The target is a DUF3870 domain-containing protein: MGNVPEHEIIVTGYAKLPGETTAQRLYTVVGVTLLVDTKTSNIMDADITLATNVARDFFKRAVVGGNMENFDSILKVFENQYWGTAKKSIITALKICLMKYKEYLKKK

The starting nanobody, numbered sequentially rather than by an antibody scheme: DVQLVESGGGLVQAGGSLRLSCAASGFTISDYYMYWGRQAPGKGREWVSGINLLSGGTAYASSVKGRFTISRDNAKNTLYLQMNNLKPEDTALYYCARYDPLNSRSPDWDYWGQGTQVTVSS

This is the structural model for those sequences.
């Protein structure tokens, strides 16, 4: 029997950034990765493909220690407190992570 | 010095209520993920409830959902756990804890108080 924790999973979500001329053709996207403890639904760690440390740190503070079963409270942080062009893309990527987590739960 | 001091535990009959408090000093609780855990006799530690740093979103273990409510008062630098409809299975040492979401998974960030005993009689 392997030692990999069975109760921790990764869910990912990707969404396009708003149209940029050259960047649209090069797959300009925001990517979100969540490490989730499936026994508690707690978000244990998270990464995002934003360019600046300040934005990545804000993302981690908003998401890590949150819970997939109270996910709307996380989404509201970005709706209310993230005033950058990636706002909608971040929210979409997070919703995809939630959808993937719900798919996991249905197969358990 | 970082310090977490839990209070409000005691002996209560099944069906009763208690409110636990966790007074924090040496840091600002709104800068950390704060949570309650418990340890029953002869068992390992169990996560009970947490409150997210920025969103204020709350989460609960399935065994306490609907009966327990976590909250915080940032002005008093204090974390609370309202426990209603208590059951003998809730008997445990209850402790509050913090960890830094920017250093999650490092053992040096996870700091606990000494705990307050809750005992629920049938």
């Amino acid at each position: 029997m392997g030692n990999v924790p069975e109760h921790e999973i990764i869910v990912t979500g990707y969404a396009k950034l708003p149209g940029e001329t050259t960047a649209q053709r090069l797959y300009t996207v925001v990517g979100v990765t969540l490490l989730v403890d499936t026994k508690t639904s707690n978000i244990m760690d998270a990464d995002i493909t934003l360019a600046t440390n300040v934005a990545r740190d804000f993302f981690k503070r908003a998401v890590v220690g949150g819970n997939m079963e109270n996910f709307d409270s996380i989404l509201k942080v970005f709706e209310n407190q993230y005033w950058g062009t990636a706002k909608k893309s971040i929210i979409t990527a997070l919703k995809i992570c939630l959808m993937k987590y719900k798919e996991y739960l249905k197969k358990k | 010095d970082v310090q977490l001091v839990e209070s409000g535990g005691g002996l209560v009959q099944a069906g009763g209520s208690l409110r636990l408090s966790c007074a924090a000093s040496g840091f600002t609780i709104s800068d950390y993920y704060m949570y309650w855990g418990r340890q029953a006799p002869g068992k390992g530690r169990e996560w009970v409830s947490g409150i997210n740093l920025l969103s204020g979103g709350t989460a609960y273990a399935s065994s306490v959902k609907g009966r327990f409510t976590i909250s915080r008062d940032n002005a008093k630098n204090t974390l609370y756990l309202q426990m209603n409809n208590l059951k003998p299975e809730d008997t445990a040492l209850y402790y509050c804890a913090r960890y830094d979401p920017l250093n999650s998974r490092s053992p040096d960030w996870d700091y606990w108080g000494q705990g307050t005993q809750v005992t629920v009689s049938s």

Every structure and binding outcome here comes from computation, not measurement.

## Step 1

Problem: The binder's Leu53 (CDR2) rests against target Arg61, while its Ser104 (CDR3) grazes target Met44, Asp45 and Val64. Which way, if any, do L53A and S104I together move predicted binding?

Solution: Sharply downward. No reliable pose emerges, and neither mutation can be blamed alone.

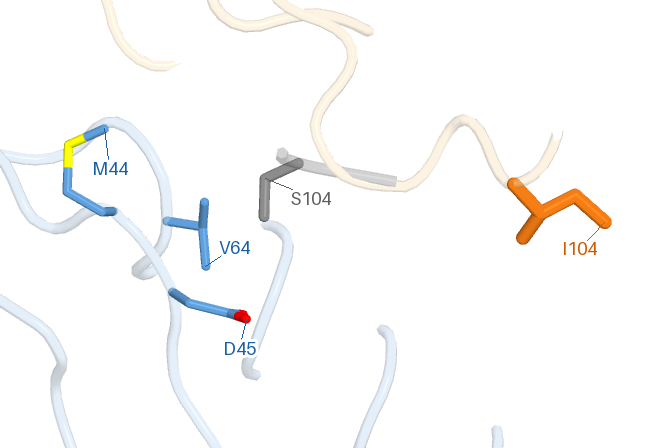
S104I overlaid on the earlier pose, with the old side chain gray, the new one orange, and target Met44, Asp45 and Val64 blue. Dashes in these pictures mark polar contacts in a single prediction; only those that persist from model to model count as bonds in the text.

## Step 2

Problem: The binder's Tyr99 (CDR3) lies against target Val64. Is Y99R predicted to at least match the start?

Solution: Yes, it surpasses it and is kept. Arg99 hydrogen-bonds to the backbone of target Met44, probably helped by its long reach and polar tip.

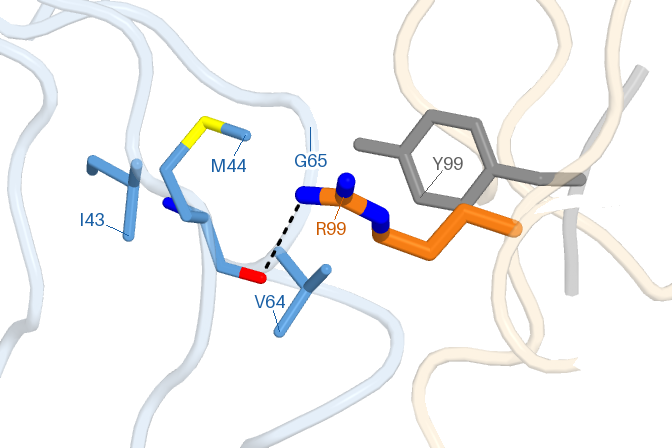
Y99R with target Ile43, Met44, Val64 and Gly65.

## Step 3

Problem: The binder's Leu102 (CDR3) contacts target Asp57, Lys60 and Arg61. What is the predicted outcome of L102H?

Solution: Greatly impaired binding, with no dependable pose. Leucine may suit the carbon stems of these charged helix residues better than a polar ring does.

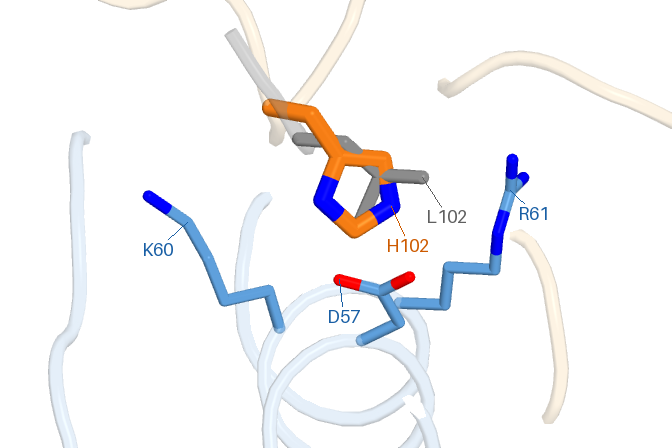
L102H with target Asp57, Lys60 and Arg61.

## Step 4

Problem: The binder's Pro101 (CDR3) sits against target Arg61 and Val64. Tighter or looser predicted binding after P101D?

Solution: Much looser, and the binder's placement becomes uncertain. Aspartate probably sacrifices nonpolar contact and loop rigidity, whatever its attraction to the nearby arginine.

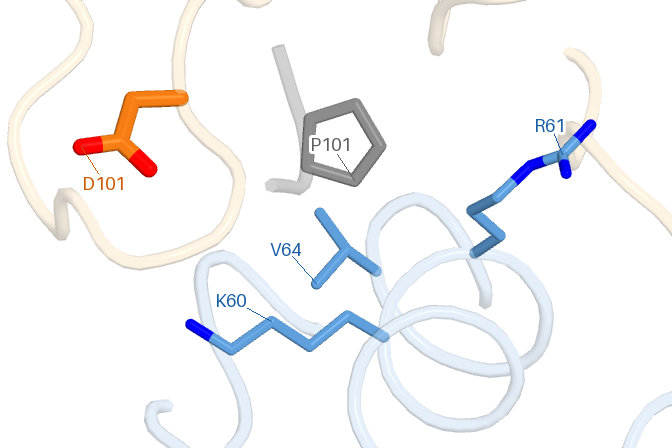
P101D overlaid on the earlier pose, with target Lys60, Arg61 and Val64.

## Step 5

Problem: The binder's Asn52 (CDR2) hydrogen-bonds to the target backbone at Ala62 and Val64. In what direction, if any, does N52Q move predicted binding?

Solution: Strongly upward, and the mutation is kept. Gln52 retains both bonds, adds one to the backbone of target Arg61, and nestles against target Ala62, Gly65 and Gly66. The extra methylene likely improves its reach to where the helix meets a loop.

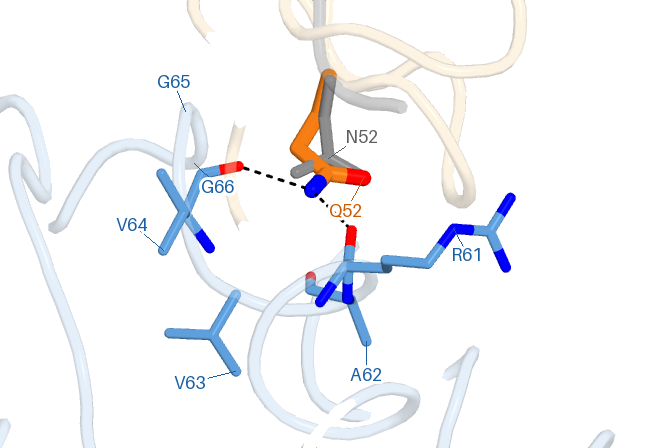
N52Q with target Arg61 through Gly66.

## Step 6

Problem: In the best design so far, binder Arg99 only brushes target Met44 and Val64. Is R99I expected to bind at least as well?

Solution: No, it falls short. Ile99 makes no lasting target contact, perhaps because it is too short.

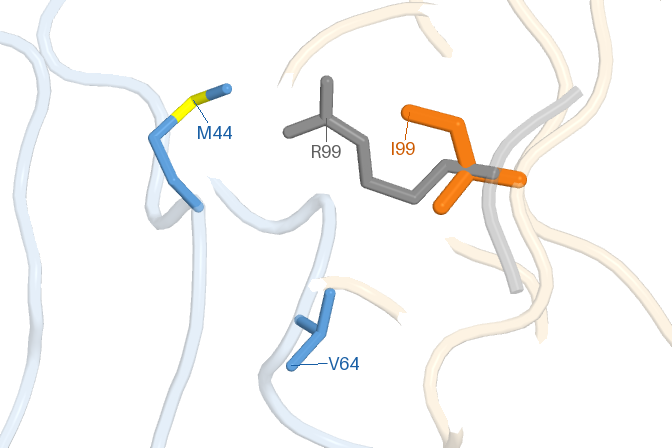
R99I with target Met44 and Val64.

## Step 7

Problem: The binder's Thr58 (CDR2) hydrogen-bonds through its backbone to target Asn70. What is the predicted outcome of T58L?

Solution: Essentially unchanged binding, so threonine stays. Leu58 makes the same bond, which presumably depends little on the side chain.

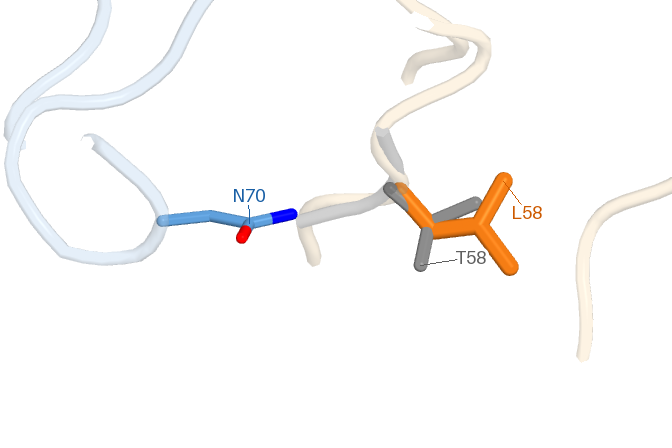
T58L with target Asn70.

## Step 8

Problem: The binder's Tyr33 (CDR1) leans on target Gly65. Tighter or looser predicted binding after Y33N?

Solution: Neither, really, and tyrosine stays. Asn33 hydrogen-bonds to the backbone of target Val64, which may offset the lost ring contact.

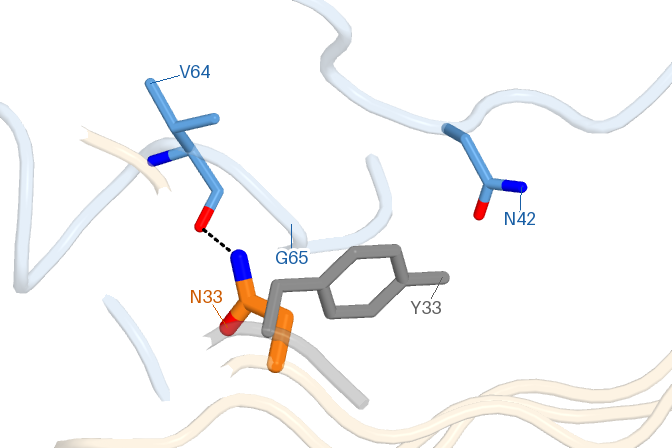
Y33N with target Asn42, Val64 and Gly65.

## Step 9

Problem: The binder's Arg99 still only skims target Met44 and Val64. Which way, if any, does R99F move predicted binding?

Solution: Steeply downward, leaving no trustworthy pose. Arginine's faint contacts do not explain so large a drop.

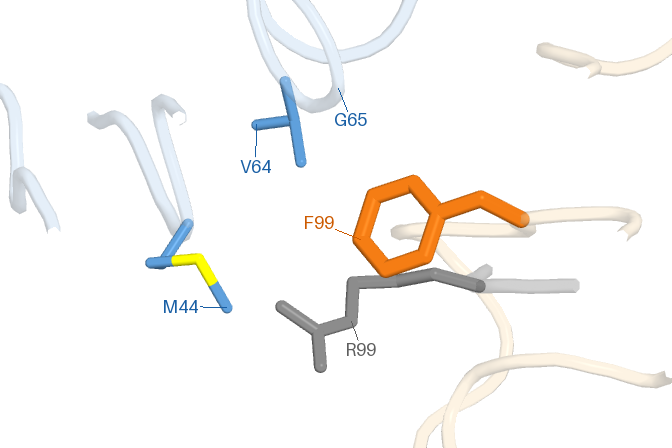
R99F with target Met44, Val64 and Gly65.

## Step 10

Problem: The binder's Gln52 hydrogen-bonds to the target backbone at Arg61, Ala62 and Val64. Is Q52V predicted to at least equal the best design so far?

Solution: No, it falls far short. Val52 only grazes this stretch, and its side chain cannot form hydrogen bonds. That loss apparently outweighs binder Arg99 regaining its bond to target Met44.

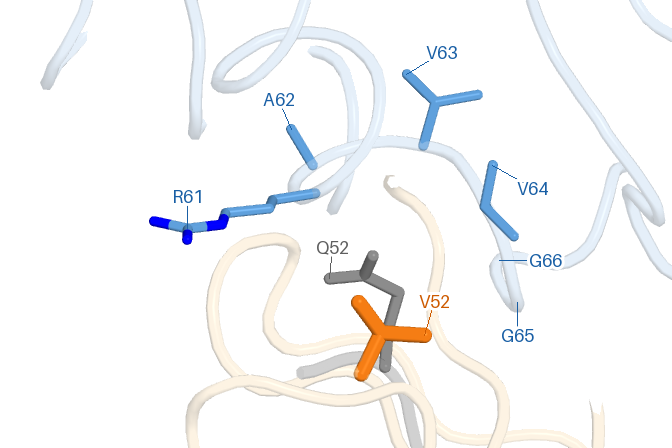
Q52V with target Arg61 through Gly66.

## Step 11

Problem: The binder's Pro101 contacts target Arg61 and Val64, and its Ser104 now hydrogen-bonds to target Asp45. What is the predicted outcome of P101Y with S104R?

Solution: Impaired binding. Tyr101 retains only the contact with target Arg61, and Arg104 finds no stable partner. Either loss could be responsible.

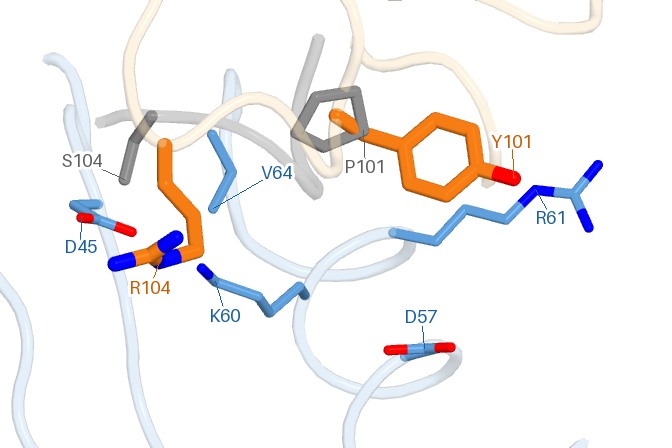
P101Y and S104R with target Asp45, Arg61 and Val64.

## Step 12

Problem: The binder's Ile29 (CDR1) has no persistent target contact, while its Leu53 touches target Arg61. Tighter or looser predicted binding after I29L with L53G?

Solution: Tighter, and both are kept. Neither new residue steadily touches the target, but binder Arg99 recovers its bond to the backbone of target Met44. The loops may settle differently, though the two mutations' contributions cannot be separated.

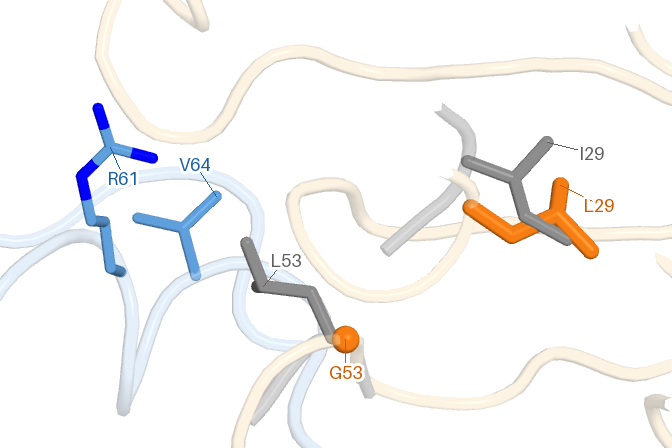
L53G and I29L with target Arg61 and Val64.

## Step 13

Problem: The binder's Asn103 (CDR3) lacks a regular target partner. In what direction, if any, does N103R move predicted binding?

Solution: It stays about level, so asparagine remains. Arg103 finds no partner either. Binder Arg105 gains a salt bridge to target Glu8 and binder Trp109 meets target Met44, perhaps balancing the loss of Arg99's hydrogen bond.

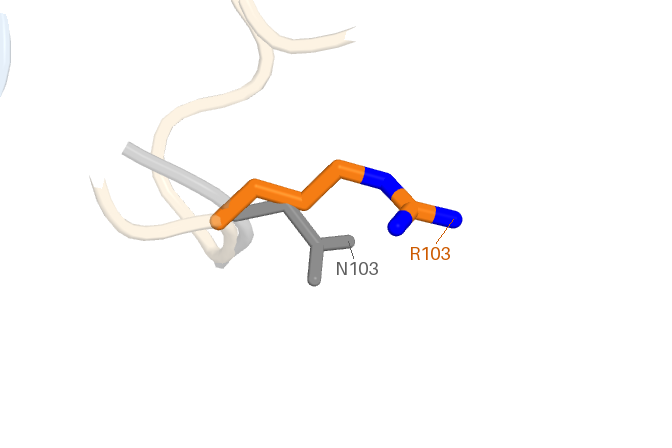
N103R, with no target residue near enough to draw.

## Step 14

Problem: The binder's Tyr33 touches target Gly65, and its Ser55 (CDR2) touches target Ser73. Is Y33F with S55T expected to at least match the best design so far?

Solution: No, it misses by a wide margin. Phe33 keeps tyrosine's contact, Thr55 shifts to target Val77, and binder Trp109 picks up target Met44. These contacts do not explain the drop or single out either mutation.

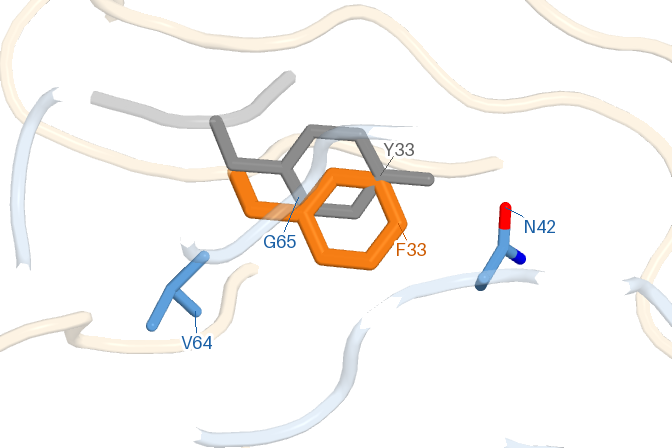
Y33F with target Asn42, Val64 and Gly65.

## Step 15

Problem: The binder's Gln52 still bonds to the target backbone at Arg61, Ala62 and Val64. What is the predicted outcome of Q52I?

Solution: Impaired binding. Ile52 rests on target Gly65 and Gly66 without those bonds, and binder Ser55 loses target Ser73. As with valine, nonpolar bulk seems a poor substitute for the amide.

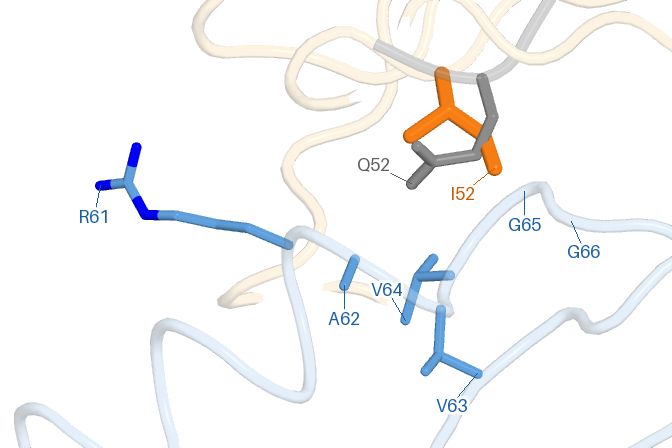
Q52I with target Arg61 through Gly66.

## Step 16

Problem: The binder's Arg99 hydrogen-bonds to the backbone of target Met44. Tighter or looser predicted binding after R99L?

Solution: Much looser. Leu99 merely brushes target Val64. Binder Ser104 takes up a backbone bond to target Met44, and binder Arg105 pairs with target Glu8 and touches target Asp45, but these gains apparently cannot replace arginine.

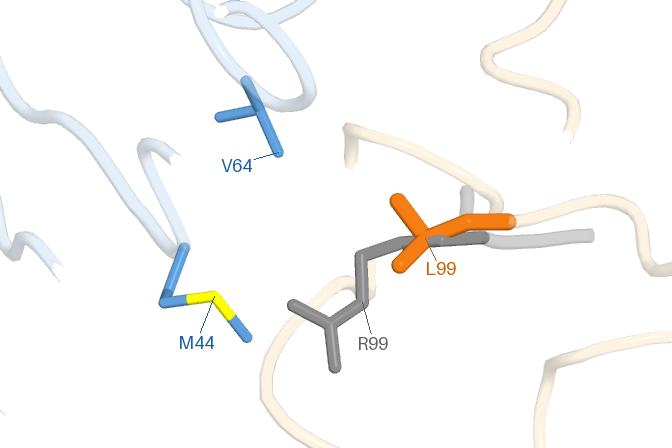
R99L with target Met44 and Val64.

## Step 17

Problem: The binder's Leu54 (CDR2) sits among target helix residues Phe58, Arg61, Ala62 and Val77. Which way, if any, does L54F move predicted binding?

Solution: It stays roughly put, and leucine remains. Phe54 keeps all these partners except Val77, suggesting that this largely nonpolar patch accepts either hydrophobic side chain.

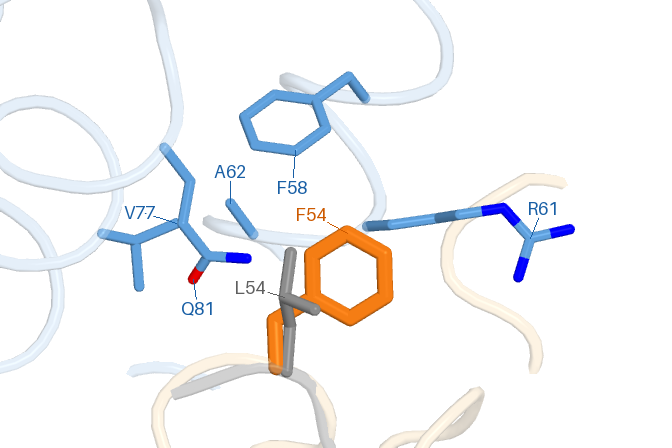
L54F with target Phe58, Arg61, Ala62, Val77 and Gln81.

## Step 18

Problem: Between them, binder Pro101 and Leu102 cover target Asp57, Lys60, Arg61 and Val64. Is P101E with L102E predicted to at least equal the best design so far?

Solution: No, it falls far short, with no convincing pose. As in steps 3 and 4, this surface seems to prefer nonpolar partners despite its charges.

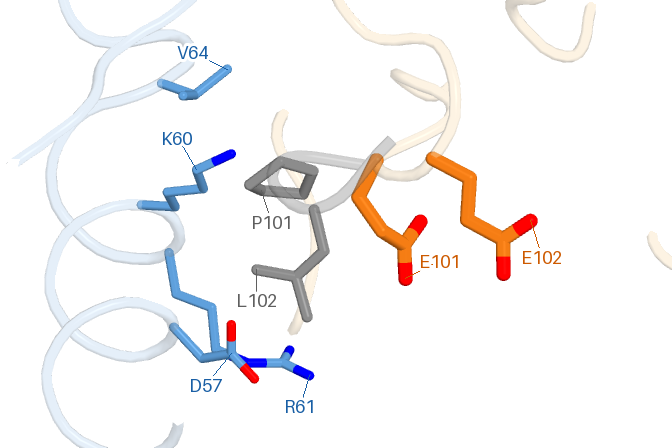
P101E and L102E overlaid on the earlier pose, with target Asp57, Lys60, Arg61 and Val64.

## Step 19

Problem: The binder's Arg99 bonds to the backbone of target Met44. What is the predicted outcome of R99N?

Solution: Severely impaired binding. Asn99 only skims target Val64, and binder Leu102 loses target Lys60 and Arg61. Polarity without arginine's length or charge appears insufficient.

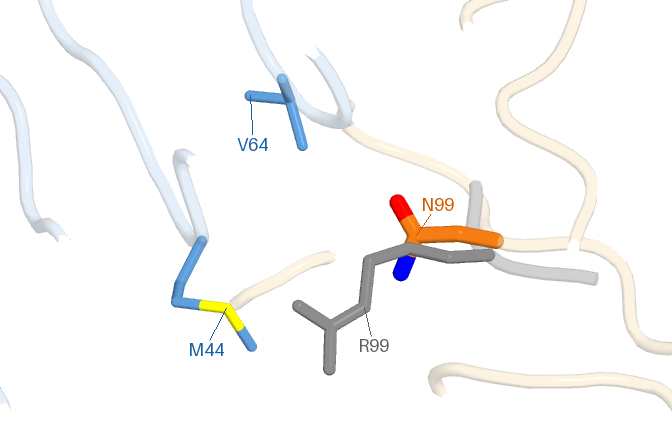
R99N with target Met44 and Val64.

## What this target wants

The best design overall comes from step 12, carries I29L, N52Q, L53G and Y99R, and is predicted to bind far better than the start: DVQLVESGGGLVQAGGSLRLSCAASGFTLSDYYMYWGRQAPGKGREWVSGIQGLSGGTAYASSVKGRFTISRDNAKNTLYLQMNNLKPEDTALYYCARRDPLNSRSPDWDYWGQGTQVTVSS

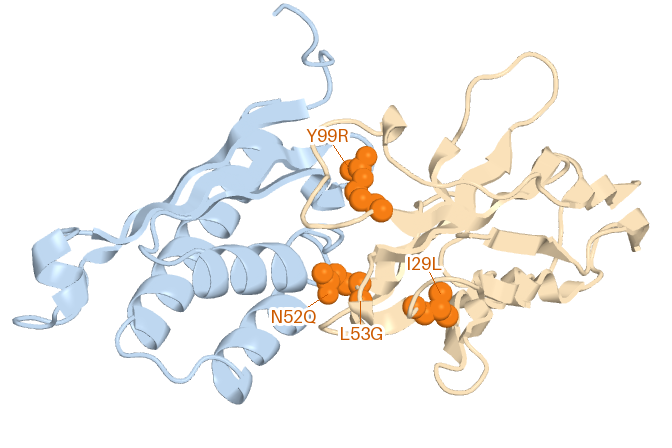
The final complex, with the target pale blue, the binder pale orange, and side chains that differ from the start as orange spheres.

The predictions favor long hydrogen-bond donors that reach the target's backbone: binder Gln52 for target Arg61, Ala62 and Val64, and binder Arg99 for target Met44. Against the helical face they favor the binder's nonpolar Leu54, Pro101 and Leu102, with phenylalanine tolerated at 54.

Around this core, binder Ser104 bonds to target Asp45, while binder positions 33 and 58 accept asparagine and leucine respectively. The framework adds contacts that no step tests, including binder Trp47 on target Thr40 and Asn42, and a salt bridge from binder Lys65 to target Glu69.

On the binder, the predictions disfavor branched nonpolar residues at 52, nonpolar or short residues at 99, and histidine at 102. They also disfavor acidic residues in place of Pro101 and Leu102, even with the target's positive charges close by.